Student: A tryptophan sits in a helix at this site, with several arginines nearby. It belongs to a protein from Actinophytocola annotated as transposase/copper chaperone CopZ, possibly just one domain of it. The target sequence is: MVETATHIFHIKNMHCDDCATLIDDTLRALPGVHNARATYETREVRVELDPRRTSPESMTAAITDLGFQIKPPTAPKTRSAKPIEPQISDSTWQLLAPLLGDATPRGRHLFEGIAYKHRHCLPWREVPTSYGPWQTLYARLARWRSDGTWTKVTEAAQHSAFADELAWVKCARD

The starting design, a helical minibinder of 80 residues, is: SRRRRAIRRLQRSVDRIEESEDPEEREEAKEELKEILREYMEELLDGEDVKAFVEGASNDPEIMDWFTEDFVEFVLKNVQ

Computed backbone of the complex, before any changes:
């Protein structure tokens, strides 16, 4: 009888598929790890392991040696109603708002929630509720993708003036 | 009750998507799941956003998988 346990890590700085693949490959190479699945949208790494051969410490070391930061184990997740922090500068918003077709404060609010989600590689359900229901954020991004708006945003993000601030935009493509 | 019937309908659609070996049955179950999603999303979103959500989710297997799991759990925790 093979003894199997499940351990879940939350990674602060996993923001695309390449990060997830690297973590998967690294963890699967550890003694006692039967399977590992990293998901960049949730920033979770689900590991199936033999607890007699593997420790959280060895897995933690492997992940941090790759340059990733592990969120401390959390009590049941509480979706924070944290104060909204600006995700983009006012000058960047002034340039983007005509492209988005929604210069209202609500339009900026939704855009910043989408930005927050992708900059922190959060699952949609973990975006702070201060940005509104995640379904609204998802739907707005889906609409911008389908009507060509996101193509315009992606093109704008290629300018050097926006490179750092909008680096996440490529992760929000189709 | 209406809520209990909705939960069973949702669970059946998810089970059919995950367990059926017949591609046509899986597609039928996905279409039924989209209708259930539309019903719930109309409470949160306006019509244009509802359409975009349902269309986006139907073309994004990762979102369908995650949303379906979270949505079923949400309904179970908050409907009974």

Tutor: That tryptophan is the target's W134. Every structure and outcome we discuss is a computational prediction, and none comes from an assay. Each mutant carries an edit to the binder and is compared with the template, meaning the best design so far.

Student: Should I prioritize E62R when choosing which binders to make?

Tutor: No, predicted binding falls. The binder's E62, in helix 4, has no steady contact with the target, yet with arginine the model cannot place the binder confidently. Local contacts don't explain this, though swapping a negative charge for a positive one may be unwelcome near an arginine-rich site.

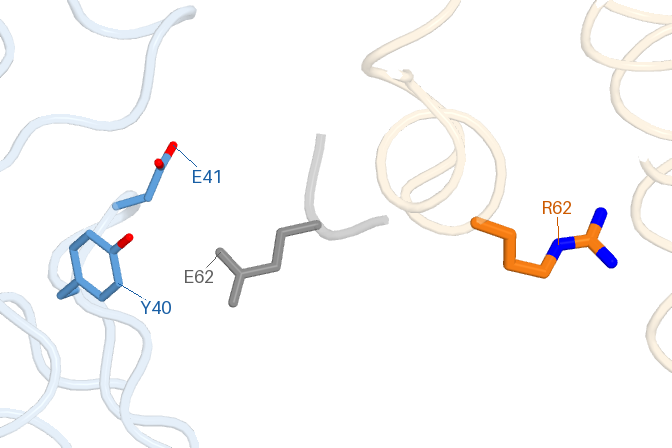
Close-up of E62R with target Y40 and E41, showing the old side chain in gray, the new one in orange and target residues in blue. Only one of the repeated predictions is pictured each time, with dashes for its possible hydrogen bonds; the text follows the consensus of the predictions, so the two can differ.

Student: Does the D60L mutant bind more tightly than the template?

Tutor: No, it is predicted to bind less tightly. The binder's D60 lies in a loop and only grazes the target's Y138. Leucine might seem a natural partner for an aromatic ring, but no reliable arrangement emerges. Perhaps the aspartate helps shape the loop, or its charge is useful.

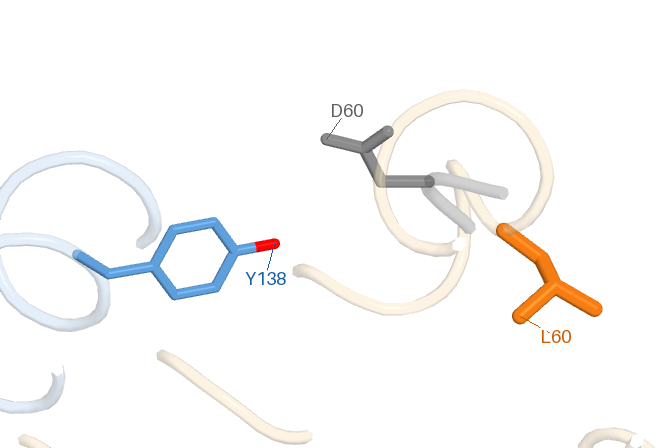
Close-up of D60L with target Y138.

Student: Does binding rise after F53Y?

Tutor: No, it falls in the prediction. The binder's F53, in helix 3, rests against the target's W134, Q135, Y138 and A139. Tyrosine adds only a hydroxyl, yet the docking becomes uncertain. That snug spot may lack room for the group, or a partner to hydrogen-bond with it.

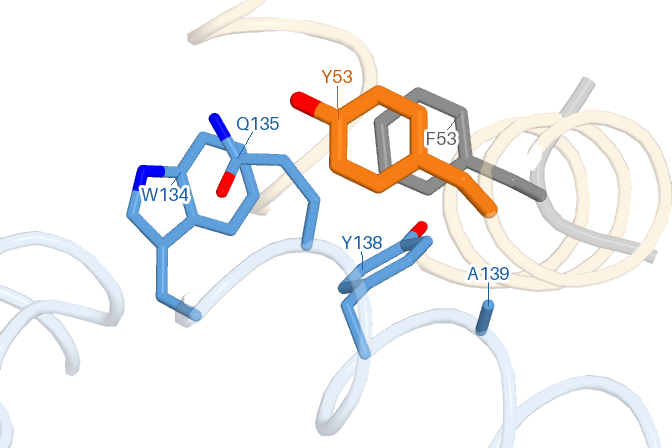
Close-up of F53Y with target W134, Q135, Y138 and A139.

Student: What is the expected outcome of D49E?

Tutor: Binding is likely impaired relative to the template. The binder's D49, also in helix 3, touches the target's A139 and forms salt bridges with R140 and R143. Glutamate keeps the charge but reaches one carbon farther, and the complex no longer settles convincingly. The carboxylate's exact position seems to matter.

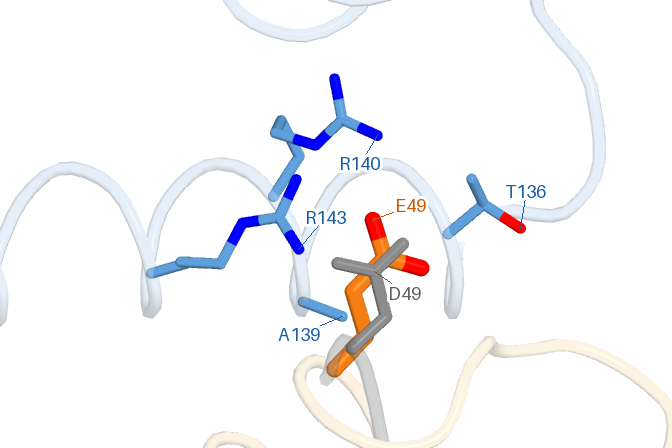
Close-up of D49E with target T136, A139, R140 and R143.

Student: Is D49T worth prioritizing?

Tutor: No, computed binding drops. Threonine is close to aspartate in size, but it is neutral and cannot form salt bridges with the target's R140 and R143. The binder's placement is again doubtful. Taken with the glutamate result, this suggests the position needs both a short reach and a negative charge.

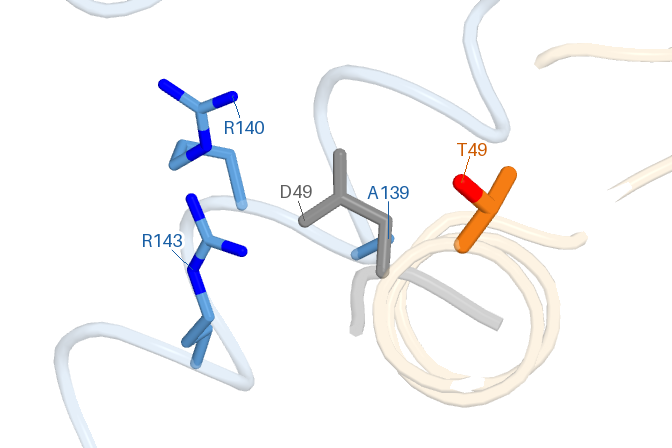
Close-up of D49T with target A139, R140 and R143.

Student: Does the F74E mutant hold the target more tightly?

Tutor: Yes, far more tightly by prediction, so it becomes the template. The binder's F74, in helix 4, has no lasting target contact, and the glutamate merely brushes the target's Q135. So slight a touch doesn't account for the gain. The added negative charge may suit the basic surface, or losing the ring may let the helix sit differently.

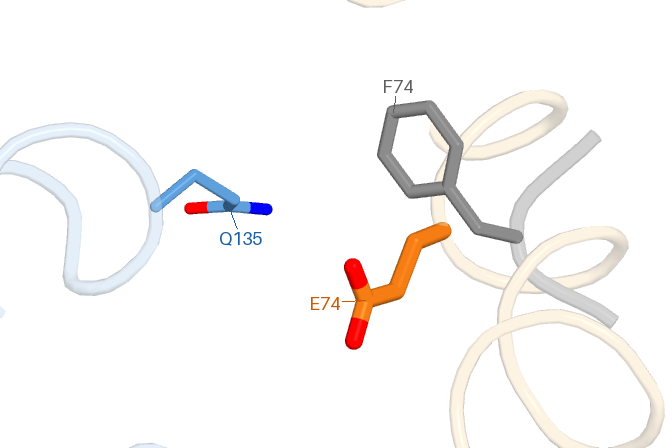
Close-up of F74E with target Q135.

Student: With F74E in place, does G56F raise binding?

Tutor: No, predicted binding falls steeply. The binder's G56, in helix 3, hydrogen-bonds through its backbone to the target's Y138. Having no side chain lets glycine approach very closely. With phenylalanine there is no trustworthy model of the complex, plausibly because the ring blocks that approach.

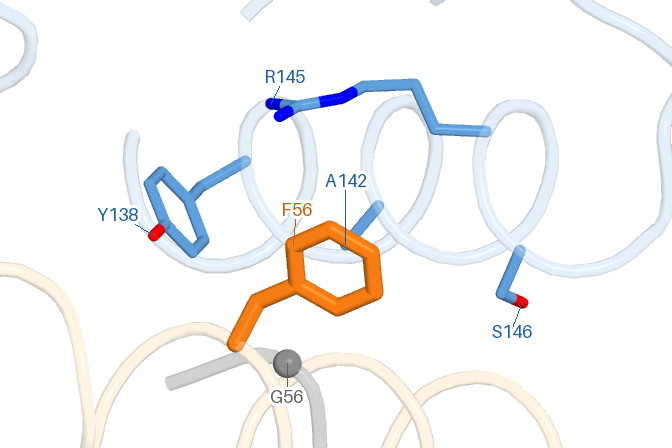
Close-up of G56F with target Y138, A142, R145 and S146.

Student: How is I63V expected to compare with the template?

Tutor: Binding is likely weaker. The binder's I63, in helix 4, lies against the target's W134 and Y138. Valine keeps those partners, and the binder's E19 gains a hydrogen bond to the target's H15, so the contacts don't explain the decline. Being one carbon smaller, valine may fill the space less well in this template.

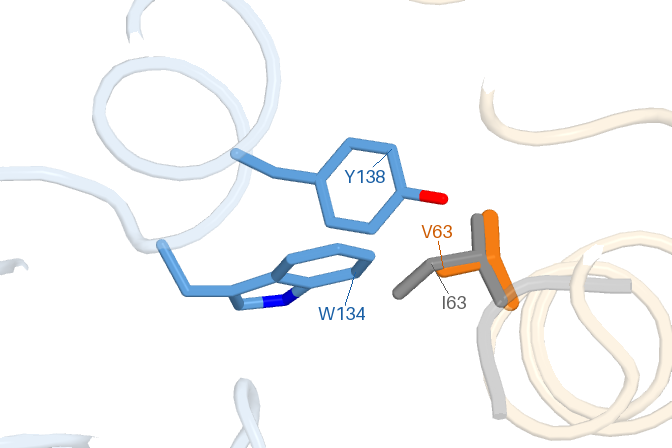
Close-up of I63V with target W134 and Y138.

Student: Should A52D be a priority to make?

Tutor: No, modelled binding drops sharply. The binder's A52, in helix 3, nestles against the target's A142 and R143. An acid beside an arginine sounds attractive, but the mutant finds no dependable position on the target. The space may be too tight for a larger, charged group that must shed water to enter.

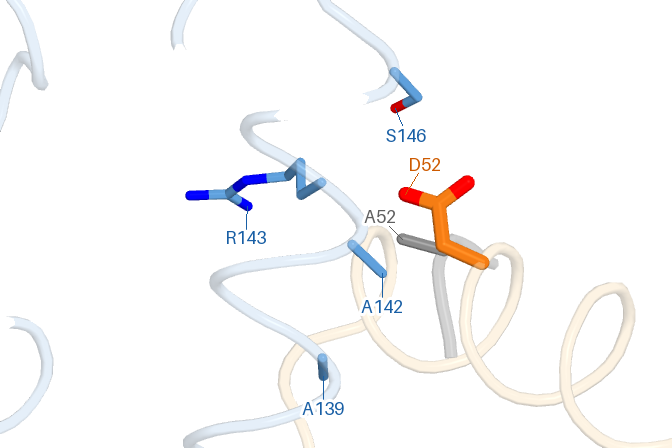
Close-up of A52D with target A139, A142, R143 and S146.

Student: Does the W66E mutant bind more tightly than the template?

Tutor: Yes, it is predicted to bind much more tightly, and the template now carries F74E/W66E. In helix 4, the binder's W66 leans on the target's R125 and W134. Glutamate keeps those partners, also touches P123 and W124, and hydrogen-bonds to the backbone of W124 and R125. A carboxylate can accept hydrogen bonds from backbone NH groups, as tryptophan's ring cannot, which may anchor this helix.

Helix 1 gains contacts too: the binder's I7 meets the target's E41, Q11 bonds to the backbone of that same residue, and E19 bonds to the target's H15. Meanwhile the binder's D49, D60 and E62 lose contacts with the target's A139, Y138 and P123, respectively. The gain may therefore reflect a wider adjustment of the interface.

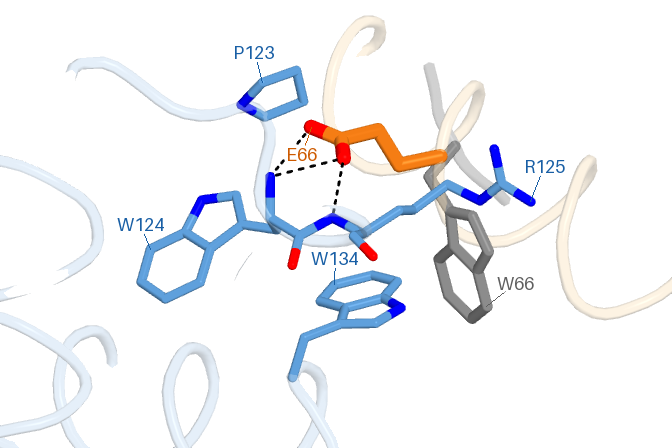
Close-up of W66E with target P123, W124, R125 and W134.

Student: On this template, does binding go up with D49I?

Tutor: No, the prediction is a large fall. The binder's D49 still pairs with the target's R140 and R143. Isoleucine offers those charges only hydrocarbon, and the model loses confidence in the complex. As with glutamate and threonine, the likely problem is that no carboxylate sits where aspartate holds it.

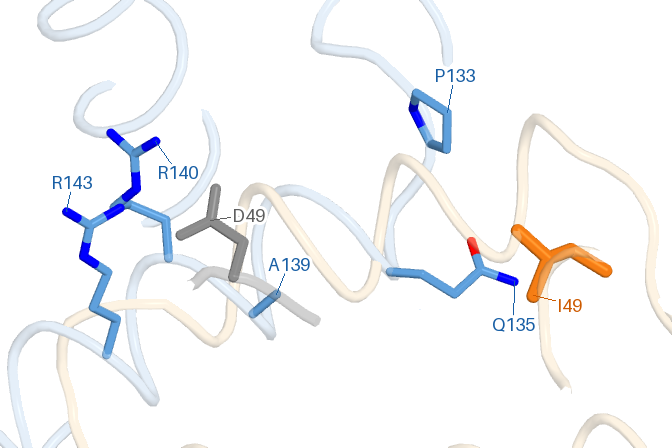
Close-up of D49I with target P133, Q135, A139, R140 and R143.

Student: What should I expect from A52D now that W66E is present?

Tutor: Binding is likely to be badly impaired. This time the complex can be inspected: the aspartate forms a salt bridge with the target's R143 and touches A139, but gives up alanine's contact with A142. Elsewhere, the binder's L45 gains the target's Q135 and E74 pairs with R79, while the binder's E19 loses the target's H15 and L44 loses P133. I infer that fitting aspartate in shifts the binder, at a cost the new salt bridges don't repay.

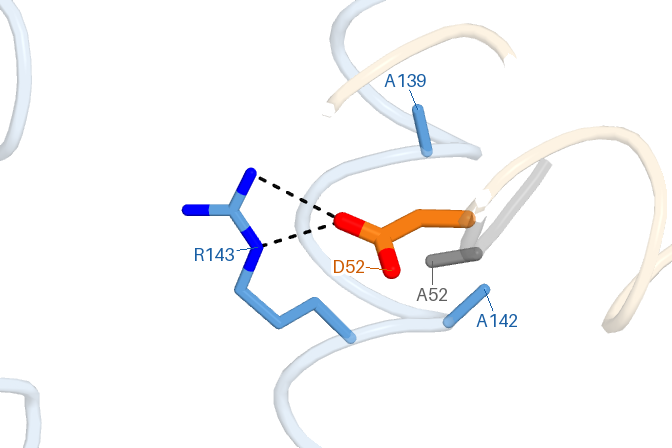
Close-up of A52D with target A139, A142 and R143.

Student: Would you prioritize I63V on this template?

Tutor: There is no particular reason to, since predicted binding is about unchanged, and the template stays. The binder's I63 now reaches the target's W124 as well as W134 and Y138, whereas valine keeps only W134 and Y138. The same edit hurts on the earlier template, so the anchoring by the binder's E66 may make a smaller side chain tolerable.

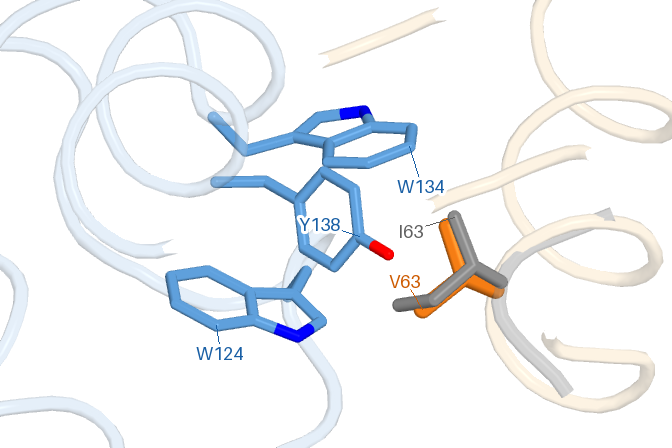
Close-up of I63V with target W124, W134 and Y138.

Student: Is the F53V mutant a tighter binder?

Tutor: No, it is predicted to bind far less tightly. In this template the binder's F53 covers the target's Q135, Y138 and A139. With valine, the binder has no well-defined seat. Such a short side chain probably leaves a gap, and its branching near the backbone also suits a helix less well.

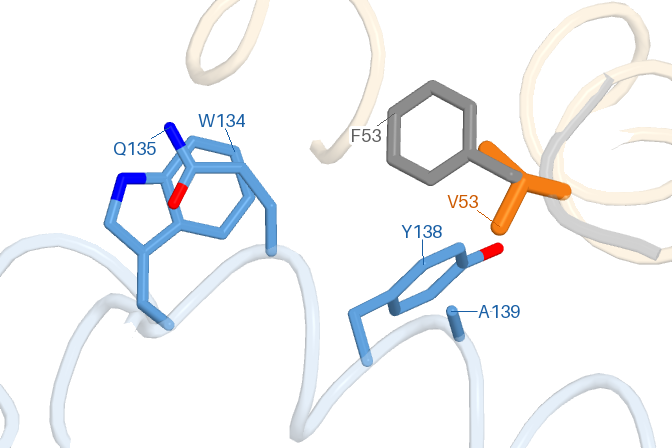
Close-up of F53V with target W134, Q135, Y138 and A139.

Student: Does E73D increase binding?

Tutor: No, computed binding stays roughly flat, so we keep glutamate. The binder's E73, in helix 4, forms a salt bridge with the target's R125, and aspartate does too, although the binder's E69 stops packing against that arginine. Unlike position 49, this position appears to accept either length of acid.

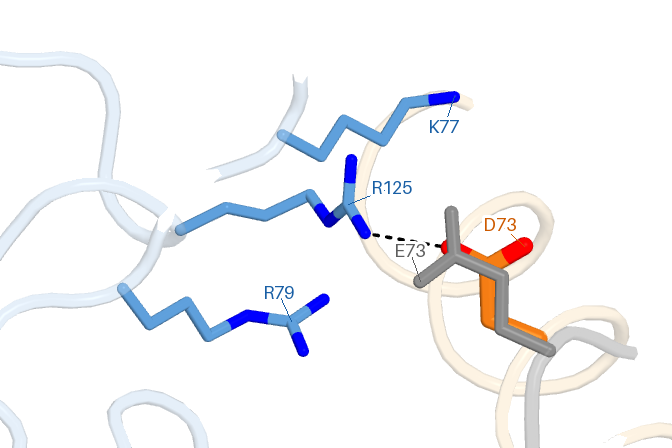
Close-up of E73D with target K77, R79 and R125.

Student: What is the expected effect of F53L?

Tutor: Binding is likely much weaker than the template's. Leucine still meets the target's Y138 and A139 but misses Q135. The binder's F67 picks up that residue, while its L44, I63 and E19 lose packing with the target's Q135, W134 and H15, respectively. Since tyrosine and valine also fare worse, the spot seems to call for phenylalanine's particular size and flat, nonpolar shape.

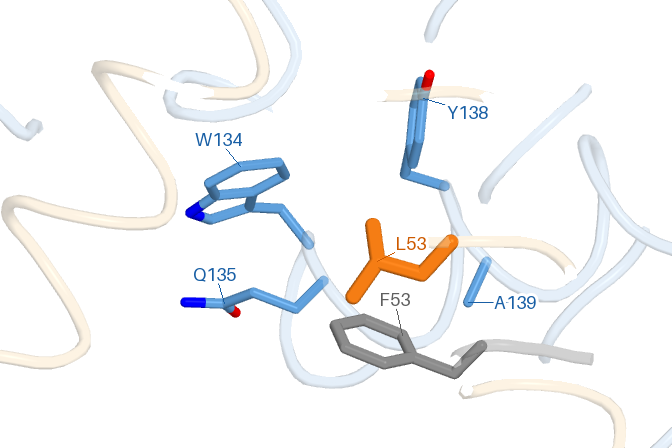
Close-up of F53L with target W134, Q135, Y138 and A139.

Student: Should I put E19D high on my list?

Tutor: Nothing argues for it, as predicted binding is essentially the same, and the template is unchanged. The binder's E19, in helix 1, both hydrogen-bonds to the target's H15 and lies against it. Aspartate keeps the bond but not the packing, and the binder's V72 loses touch with the target's T42. Those packing contacts seem to contribute little.

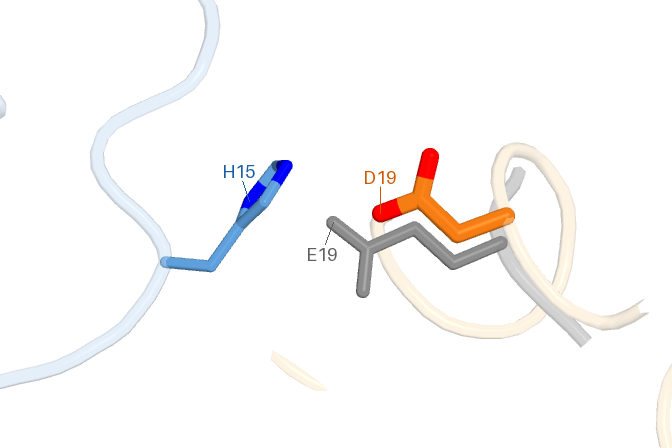
Close-up of E19D with target H15.

Student: Does the D70Q mutant bind more tightly than the template?

Tutor: No, less tightly, according to the prediction. The binder's D70, in helix 4, forms salt bridges with the target's R79 and R125, rests against R125 and hydrogen-bonds to W134. Neutral glutamine retains only the packing. The binder's Q11, E19 and E69 also lose contacts with the target's E41, H15 and K71, respectively. The aspartate's charge and short reach probably help hold the wider interface in register.

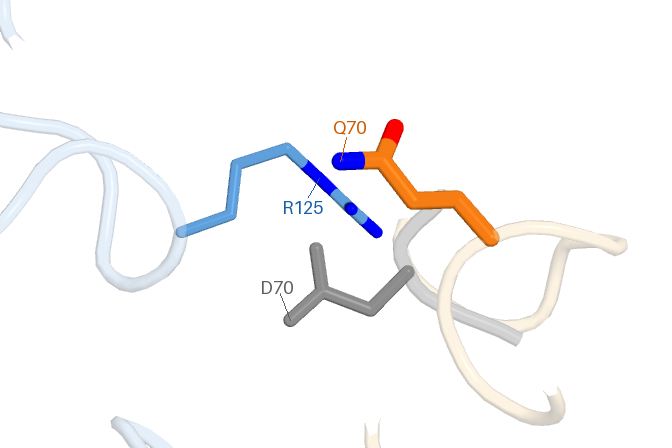
Close-up of D70Q with target R125.

Student: Which design comes out best overall?

Tutor: The one with W66E/F74E, which is predicted to bind far better than the start and has a confidently modelled interface. Its sequence is: SRRRRAIRRLQRSVDRIEESEDPEEREEAKEELKEILREYMEELLDGEDVKAFVEGASNDPEIMDEFTEDFVEEVLKNVQ

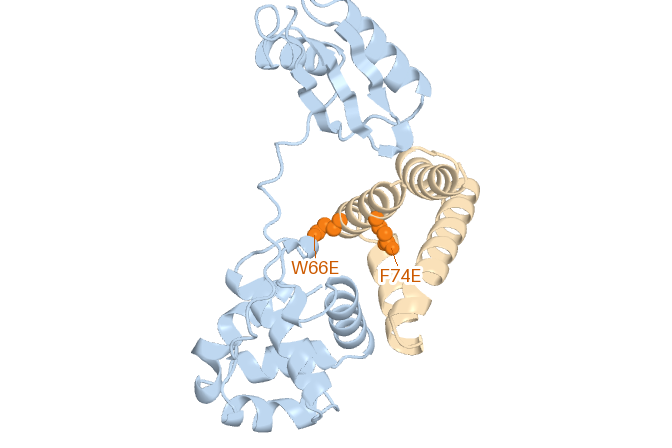
The whole final complex, with the target in pale blue, the binder in pale orange and side chains that differ from the start as orange spheres.

Student: So what does this target want from a binder?

Tutor: The predictions favor a close-fitting nonpolar patch flanked by well-placed acids. In the binder's helix 3, that means phenylalanine at 53 against the target's Q135, Y138 and A139, with tiny A52 and G56 allowing a close approach. Position 49 needs aspartate to meet the target's R140 and R143.

In helix 4, they favor glutamate at 66 for the backbone of the target's W124 and R125, aspartate at 70 for R79, R125 and W134, and a branched nonpolar residue at 63 against the aromatic rings. Glutamate also beats phenylalanine at 74, for less clear reasons. Either acid serves at 73, and at 19 in helix 1.

They weigh against bulk at 56, aspartate at 52, swapping out the binder's F53 or D49, and removing the acids at 60, 62 or 70. Negative charge seems to suit this target, but only where the side chain fits.